Substitutions in an antibody Fv modelled against Salmonella enterica YchF

The target is the ribosome-binding ATPase YchF of Salmonella enterica, possibly a single domain of it: MRTFFTAGSDEDRAWTFHAGYKAPQAAGVIHTDFEKGFIKAEVYNCEDLFLYKTEQKVKEAGKLRMEGKEYVVQDGDIMHFRFNV

The starting Fv, numbered sequentially along its heavy (H:) and light (L:) chains, is: VH: QVQLVQSGAEVKKPGSSVKVSCKASGGNFSIYAYGWVRQAPGQGLEWVGSVLLVLGTTNYARKFQGRVTITADKSSNIAYMELTSLRFEDTAVYYCARTGDKYLTIVAGASTDPFEVWGQGTTVTVSS VL: QSALTQPPSASGSPGQSVTISCTGTYNDVVYYEYLSWYQQHAGKVPKLMIFEVNQRPSGVPDRFSGSKSGNTASLTVSGLQAEDEADYYCSSFIFSSGSTVFGGGTKLTVL

Structure prediction before any mutation:
């Protein structure tokens, strides 16, 4: 079991997932309708947040990545999602 | 047709509380974010707070922290905003607003999407 | 004081272009990718005109356009019409707090 985050390192926003999950499957952990509705994720790892201190600096360093349906989620990923509603 | 219908005007005394309701029709109530935006007479728009139901999170503007509670009842499709310890400067029109029908974007545990659907507003007058 | 600063007023004659600015008070606070503009006629509810800096919702005329440069976003209204007379508000997301903020508003007068 692995963990991704939707609000940085805030424990209230940590989500457990199986290794090998792609981004839509990870979105489905949040809400079952979000797997089918997945559009994209913006992703960085908590290791980069530790190094750069803020998301803005992570983004400026080029570490905030736009990822699609085939992205395999990594342990410690911090993810921003967009879904069809 | 999506509509947000708010409760009626309120006249309150300083130090009391008000709870404004916002009934949503159309769409799937629980997949949107609902925000509360107020406008004092002759003044601009001021965000009070929002609820994002899929995560169960609320966010409040700092000036309202400790005085505002935003909730929702999924069974009735009603969002609420309660403001306590009312002051004269809380006199305003209070709008509820909902994000649009195309997509939901989640950043830092909150929706970043704009408000596309607005209620008619609820006038709250704080008067002694 | 708002984290987004707008001029209190702007004006133009019919057919002209008018630009309304929205400047972040602190560069690192405002997450400009999620900047929106709202139009509000007197006595009416706000209407979304622009989102994500430069995107128009369906039904908004293309004479309304948005852009940004640095910490300043701009709403441009070209081919100004009498019906464009309204208050205009920018709004954005504050990443650090998960908050939304509105600018102070700009009253646009059509001369």
């Amino acid at each position: 079991m692995r963990t991704f985050f939707t609000a940085g390192s805030d424990e209230d926003r940590a989500w457990t997932f199986h290794a090998g999950y792609k981004a839509p499957q990870a979105a489905g952990v949040i809400h079952t309708d979000f797997e089918k509705g997945f559009i994209k994720a913006e992703v960085y790892n908590c290791e980069d947040l530790f190094l750069y201190k803020t998301e803005q600096k992570v983004k400026e360093a080029g570490k905030l990545r736009m990822e699609g349906k085939e992205y395999v989620v990594q342990d410690g990923d911090i993810m921003h999602f967009r879904f069809n509603v | 047709q999506v509509q947000l219908v708010q409760s009626g005007a309120e006249v309150k005394k300083p130090g009391s509380s008000v709870k404004v309701s916002c009934k949503a029709s159309g769409g799937n109530f629980s997949i949107y974010a609902y925000g509360w935006v107020r406008q004092a007479p002759g003044q601009g728009l001021e965000w009070v707070g929002s609820v994002l139901l899929v995560l169960g999170t609320t966010n409040y503007a700092r000036k309202f922290q400790g005085r505002v509670t935003i909730t929702a009842d999924k069974s009735s499709n009603i969002a609420y905003m309660e403001l306590t310890s009312l002051r004269f400067e809380d006199t305003a029109v209070y709008y509820c607003a909902r994000t649009g029908d195309k997509y939901l974007t989640i950043v830092a545990g909150a929706s970043t999407d704009p408000f596309e659907v607005w209620g008619q507003g609820t006038t709250v007058t704080v008067s002694s | 004081q708002s984290a987004l600063t707008q001029p209190p007023s702007a004006s133009g004659s019919p057919g002209q272009s008018v630009t309304i600015s929205c400047t972040g008070t602190y560069n690192d606070v405002v997450y400009y990718e999620y900047l929106s503009w709202y139009q509000q006629h007197a006595g009416k509810v706000p209407k979304l005109m622009i989102f994500e800096v430069n995107q128009r919702p369906s039904g908004v005329p293309d004479r309304f356009s948005g852009s940004k440069s640095g910490n300043t976003a701009s709403l441009t209204v070209s081919g100004l019409q009498a019906e464009d007379e309204a208050d205009y508000y920018c709004s954005s997301f504050i990443f650090s707090s998960g908050s939304t903020v509105f600018g102070g508003g700009t009253k646009l007068t059509v001369l």

All structures and binding outcomes here are computed predictions, not measurements.

H:p.Gly100Asn, in CDR-H3, ranks about the same as the starting design, which remains the template. Both glycine and asparagine only graze target Val85, so the added amide finds no real partner. Elsewhere H:Val54 gains packing against target His31 and L:Glu33 is no longer close to the like-charged target Glu42, with no net benefit.

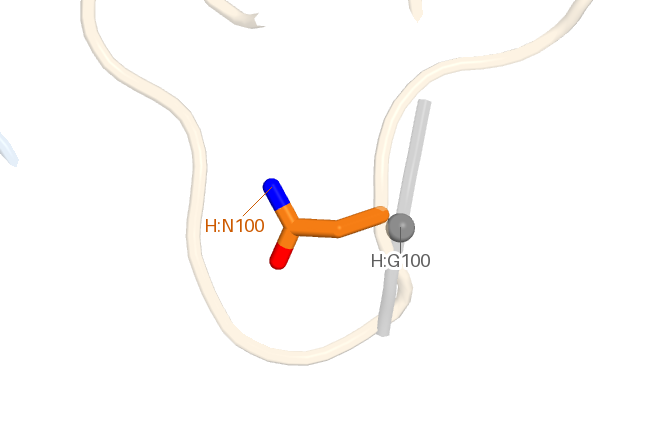
H:p.Gly100Asn, with no target residue near enough to draw; close-ups show the old side chain in gray, the new one in orange and target residues in blue. Throughout, dashed lines are the polar contacts of just the one model drawn; only those that persist from model to model count as bonds in the text.

With H:p.Thr112Val, further along CDR-H3, the modelled interface improves, and this variant becomes the template. Neither residue makes steady contact with the target, so contacts do not explain the gain. Exchanging a hydroxyl for a methyl may favor a useful loop conformation.

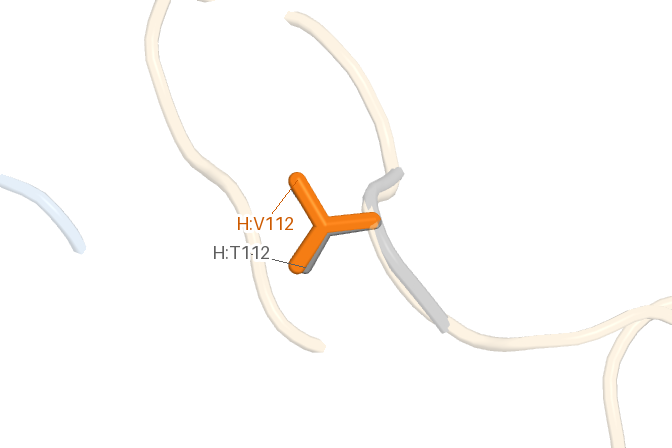
H:p.Thr112Val, with no target residue close enough to show.

L:p.Tyr31Asn in CDR-L1 leaves the ranking essentially unchanged and is not kept. The tyrosine packs against Lys59 on a target helix, whereas the shorter asparagine has no lasting contact. That packing appears to contribute little.

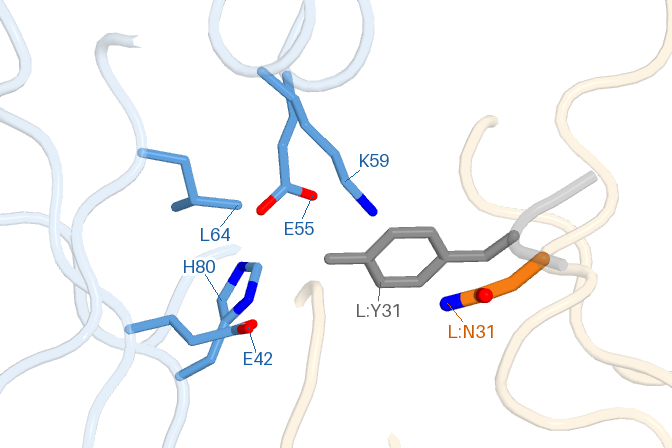
L:p.Tyr31Asn with target Glu55, Lys59 and Leu64.

The CDR-H3 pair H:p.Ile106Ser/p.Val107Ala ranks far worse, and the Fv can no longer be placed reliably on the target. In the template, H:Ile106 makes a backbone hydrogen bond with target Phe81 and packs on Phe83, while H:Val107 rests against His80, all on one target strand. Serine and alanine offer less nonpolar surface and have less preference for an extended backbone. Either effect could undo the pairing, and the two substitutions cannot be judged separately.

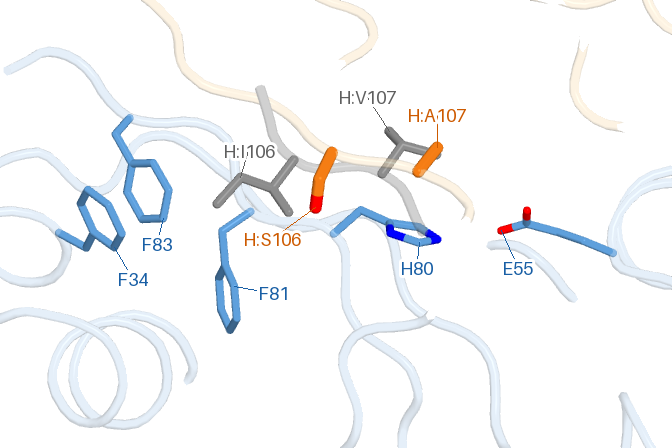
H:p.Ile106Ser/p.Val107Ala with target His80, Phe81 and Phe83.

Under H:p.Lys102Val/p.Ile106Phe, also in CDR-H3, the modelled interface deteriorates sharply, leaving no dependable pose. H:Lys102 normally bonds to target Val85 backbone to backbone, which valine could in principle also do. Phenylalanine keeps H:106 hydrophobic but may be too bulky beside target Phe83. Crowding is plausible, though the lost lysine could matter too.

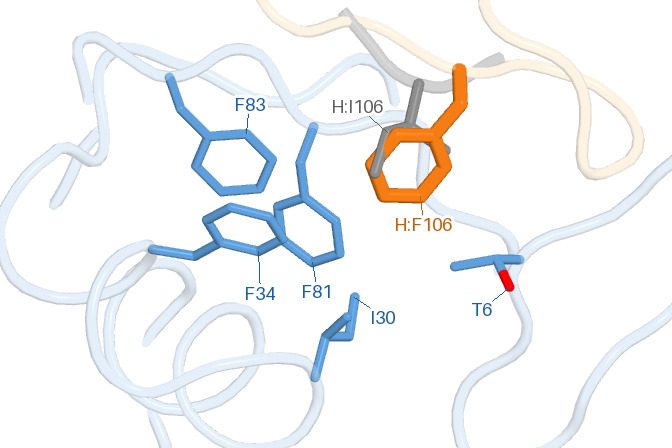
H:p.Ile106Phe with target Ile30, Phe34, Phe81 and Phe83.

Next, H:p.Tyr103Asp/p.Thr105Phe ranks much worse, with the binding geometry unresolved. In the template these CDR-H3 residues share target Arg82: H:Tyr103 packs against it and against target Ile39, and H:Thr105 hydrogen-bonds to it. Aspartate might pair with an arginine but cannot replace the ring's broad surface, and phenylalanine has no hydroxyl. The variant thus gives up two kinds of contact at once.

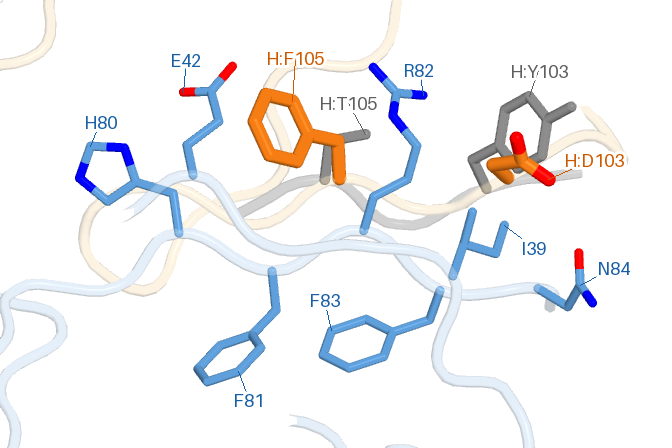
H:p.Tyr103Asp/p.Thr105Phe with target Ile39, Phe81 and Arg82.

Combining H:p.Thr105Lys with L:p.Phe95Ile in CDR-L3 makes the modelled interface deteriorate severely, and no convincing arrangement emerges. Lysine would bring a positive charge next to target Arg82, where threonine makes a hydrogen bond. Isoleucine replaces a ring that packs on target Glu55. Charge repulsion is a reasonable suspect, but this pair does not isolate it.

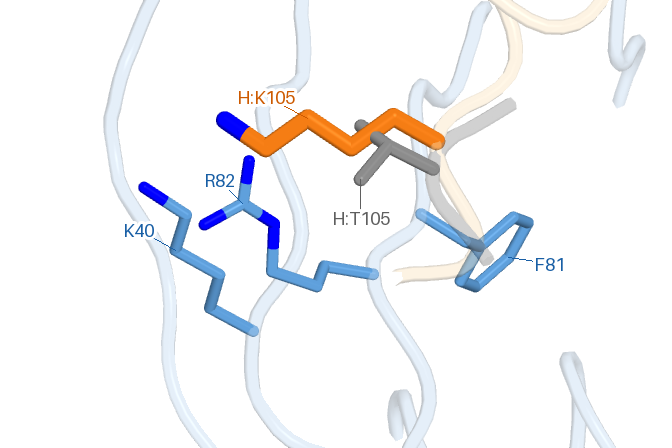
H:p.Thr105Lys, laid onto the earlier design's pose, with target Lys40, Phe81 and Arg82.

On its own, H:p.Leu104Tyr in CDR-H3 ranks far worse and leaves the Fv's placement uncertain. The leucine packs against target Phe34 and Phe83, between a helix and the strand, and its backbone hydrogen-bonds to Phe83. Tyrosine is longer, more rigid and polar at its tip. It probably cannot fit this hydrophobic spot while keeping the backbone aligned.

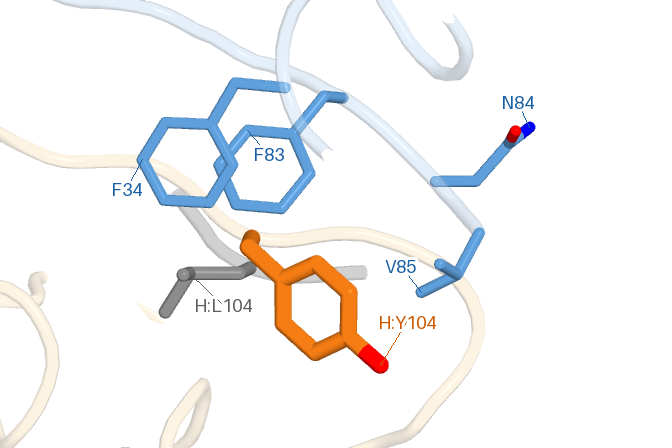
H:p.Leu104Tyr with target Phe34, Phe83 and Val85.

The variant carrying H:p.Ala110Gly in CDR-H3 and L:p.Tyr31Asp in CDR-L1 ranks worse. H:110 has no steady target contact before or after. L:Asp31 trades packing on target Lys59 for a salt bridge, but also sits near the negative target Glu55. Meanwhile H:Tyr103 loses target Ile39 and H:Leu104 loses target Phe34. Since asparagine is tolerated at L:31, the new charge or a more flexible CDR-H3 seems a likelier cause than the missing ring.

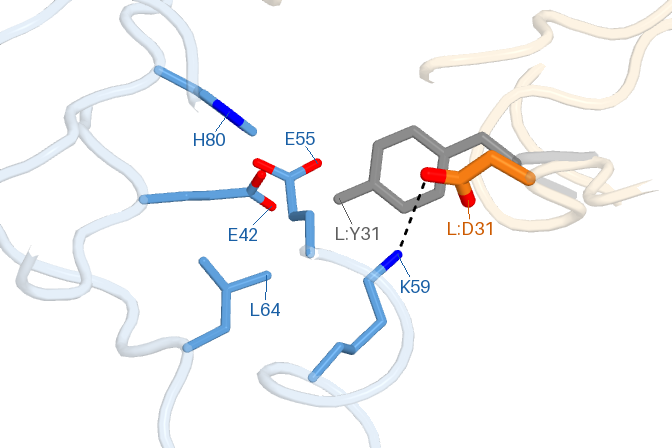
L:p.Tyr31Asp with target Glu42, Glu55 and Lys59.

H:p.Ser30Asp in CDR-H1, together with L:p.Phe95Met in CDR-L3, improves the modelled interface, and both enter the template. In this model neither serine nor aspartate at H:30 holds a steady target contact, and methionine packs on target Glu55 as phenylalanine does. The flexible methionine may fit more comfortably, but the contacts neither explain the gain nor assign it to one substitution.

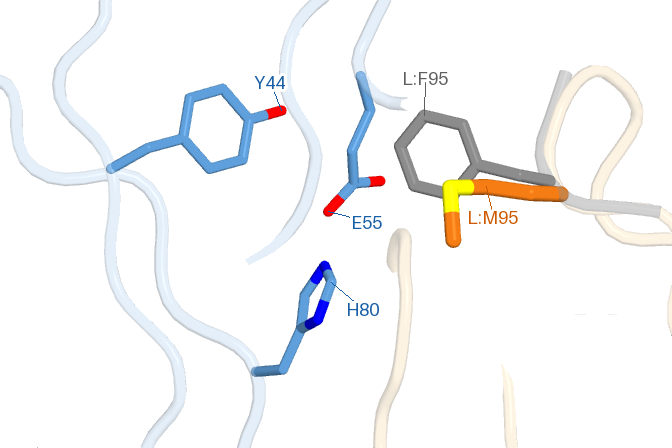
L:p.Phe95Met with target Tyr44, Glu55 and His80.

In CDR-H2, H:p.Val54Ser ranks better and is carried forward. Serine keeps valine's packing against target His31 and Phe34, and the neighboring H:Leu55 gains contact with target Ile30. A smaller side chain may let the loop settle closer to this helical patch.

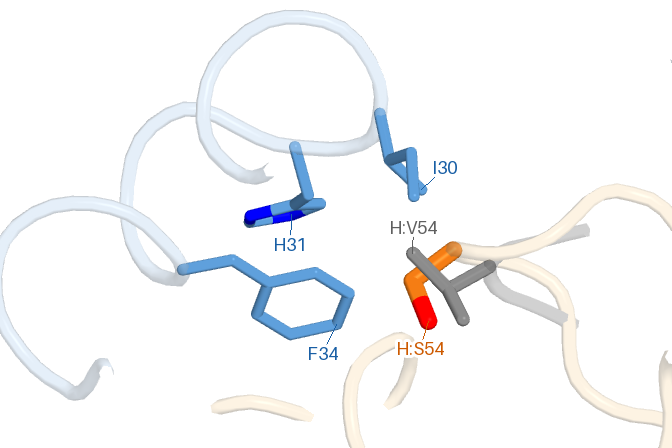
H:p.Val54Ser with target Ile30, His31 and Phe34.

The modelled interface holds about level with H:p.Asp101Pro in CDR-H3, so the template stays as it is. Aspartate only brushes target Val85; proline makes no steady contact, while H:Tyr32 picks up packing on Val85. The acidic side chain seems dispensable here.

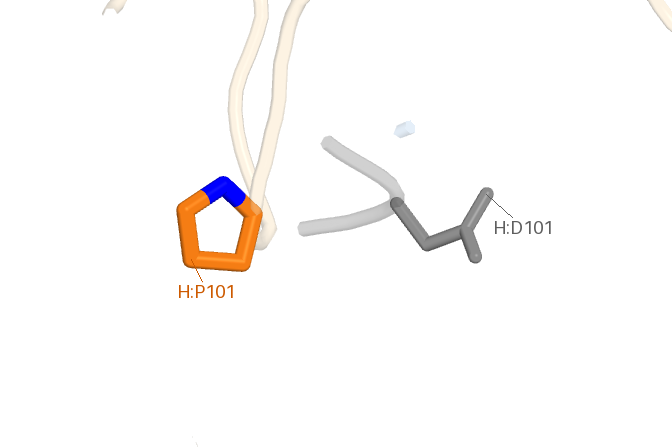
H:p.Asp101Pro, with the old binder laid onto the new pose and no target residue within drawing range.

A single CDR-H3 substitution, H:p.Thr105Val, ranks far worse. Valine has nearly the shape of threonine and still packs against target Arg82, but it cannot make the hydrogen bond. This close comparison points to the hydroxyl as the important feature, and suggests that its loss also contributes to the phenylalanine and lysine results at this position.

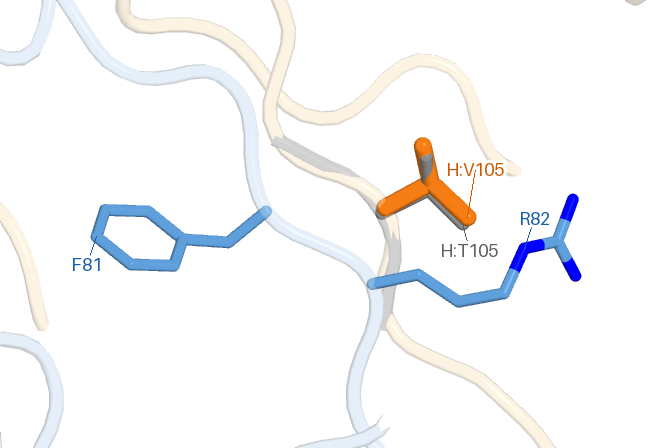
H:p.Thr105Val with target Phe81 and Arg82.

With H:p.Asp30Asn/p.Gly56Asp, spanning CDR-H1 and CDR-H2, the modelled interface deteriorates greatly. In the current template H:Asp30 does hydrogen-bond to target His31. Asparagine loses that contact, and H:Ser54 stops packing on the same histidine. H:Asp56, like glycine, only skims target Arg13 and forms no salt bridge. Weaker engagement of His31 may be responsible, as may strain from replacing a loop glycine.

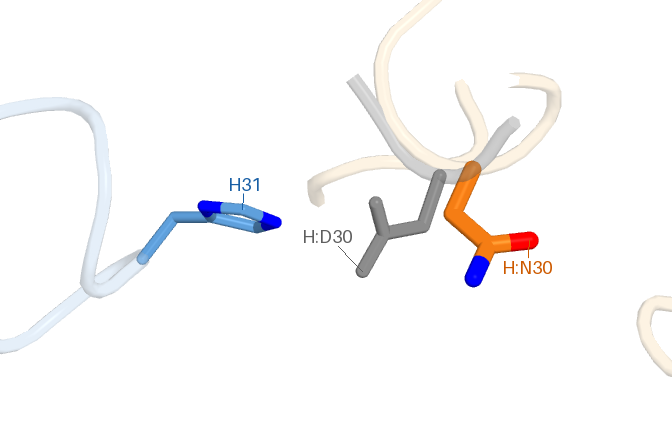
H:p.Asp30Asn with target His31.

H:p.Asp101Phe/p.Ile106Glu in CDR-H3 ranks much worse and yields no trustworthy pose. H:Asp101 has only marginal contact with target Val85 and can give way to proline, although a large ring is a different demand. Glutamate at H:106 would put a charge where isoleucine packs against target Phe83. That seems the likelier problem, but it is not tested alone.

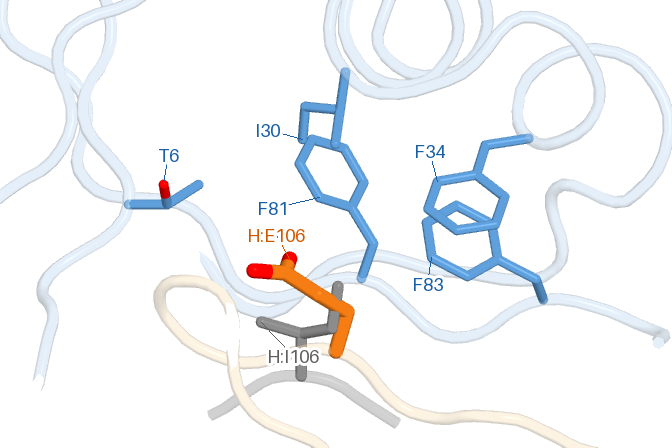
H:p.Ile106Glu with target Ile30, Phe34, Phe81 and Phe83.

For the CDR-H3 pair H:p.Tyr103Phe/p.Ala108Asp, the modelled interface deteriorates. Phenylalanine preserves the packing on target Ile39 and Arg82. H:Ala108 lightly touches target Thr6, Ala7, Glu55 and His80; aspartate gains a hydrogen bond to the backbone of target Gly8 but brings its charge near Glu55. The bond from H:Thr105 to target Arg82 disappears, as does H:Ser54 packing on target His31. The aspartate may be displacing the loop, though a role for the tyrosine hydroxyl is not excluded.

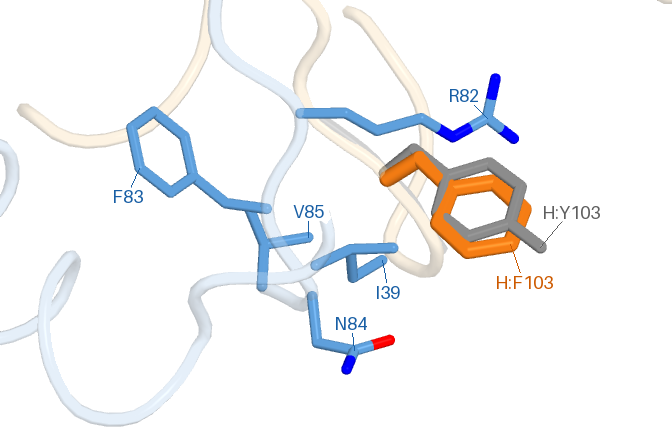
H:p.Tyr103Phe with target Ile39, Arg82 and Phe83.

H:p.Thr105Gly ranks far worse, with no well-defined placement on the target. Glycine removes the hydroxyl that bonds to target Arg82 and also the branched side chain that favors an extended backbone. Valine at least keeps a pose, which suggests that threonine's shape helps organize CDR-H3 while its hydroxyl supplies the specific contact.

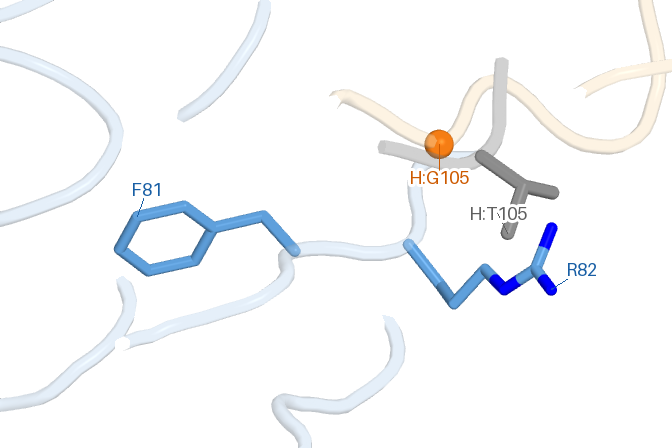
H:p.Thr105Gly with target Phe81 and Arg82.

Back in CDR-H2, H:p.Ser54Tyr makes the modelled interface deteriorate steeply. Tyrosine still packs on target His31 and Phe34, and adds both packing and a hydrogen bond with target Asp33. However, H:Asp30 loses its bond to His31, and H:Ile31 comes away from His31 and Phe34. The ring seems to gain its contacts by displacing CDR-H1, consistent with serine also outranking the larger valine.

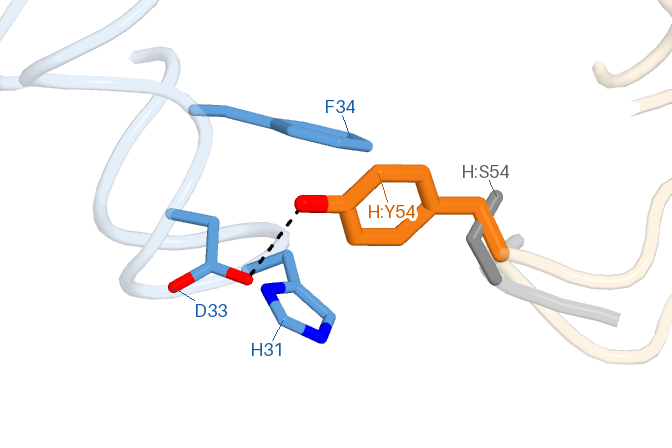
H:p.Ser54Tyr, with the old binder laid onto the new pose, beside target His31, Asp33 and Phe34.

The best design carries H:p.Ser30Asp/p.Val54Ser/p.Thr112Val and L:p.Phe95Met. It ranks far better than the starting Fv, and its interface is predicted with moderate confidence.

Its sequence is: VH: QVQLVQSGAEVKKPGSSVKVSCKASGGNFDIYAYGWVRQAPGQGLEWVGSVLLSLGTTNYARKFQGRVTITADKSSNIAYMELTSLRFEDTAVYYCARTGDKYLTIVAGASVDPFEVWGQGTTVTVSS VL: QSALTQPPSASGSPGQSVTISCTGTYNDVVYYEYLSWYQQHAGKVPKLMIFEVNQRPSGVPDRFSGSKSGNTASLTVSGLQAEDEADYYCSSFIMSSGSTVFGGGTKLTVL

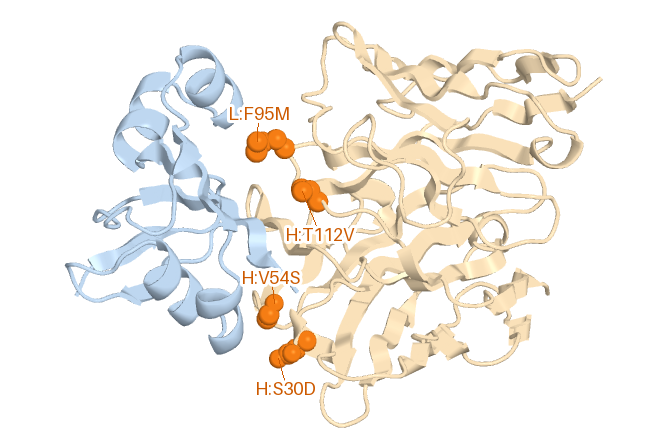
The whole final complex, with the target pale blue, the binder pale orange and side chains that differ from the start as orange spheres.

The predictions favor a binder whose CDR-H3 lies along the target's His80 to Val85 stretch, with backbone hydrogen bonds from H:Lys102 to Val85, H:Leu104 to Phe83 and H:Ile106 to Phe81, and another from H:Gly109 to target Thr6. The clearest side-chain preferences are leucine at H:104, against target Phe34 and Phe83, and threonine at H:105, bonded to target Arg82. Variants with paired substitutions also support, less directly, an aromatic ring at H:103 and branched aliphatic residues at H:106 and H:107.

Around target Ile30, His31 and Phe34, the models favor a small serine at H:54, alongside H:Ile31, H:Leu55 and an H:Asp30 that can bond to His31. The light chain retains salt bridges from L:Glu33 to target Lys59 and from L:Glu52 to target Arg82, neither tested directly, with L:Met95 packing on target Glu55. Valine is preferred to threonine at H:112 without a contact to explain it, while H:100, H:101 and L:31 each tolerate some change.

The predictions argue against bulky rings at H:54 or H:104 and against losing the hydroxyl at H:105. More tentatively, they disfavor changing the size or polarity of H:106 and adding acidic groups near target Glu55. A new hydrogen bond or salt bridge does not appear to pay when it comes with the loss of established contacts.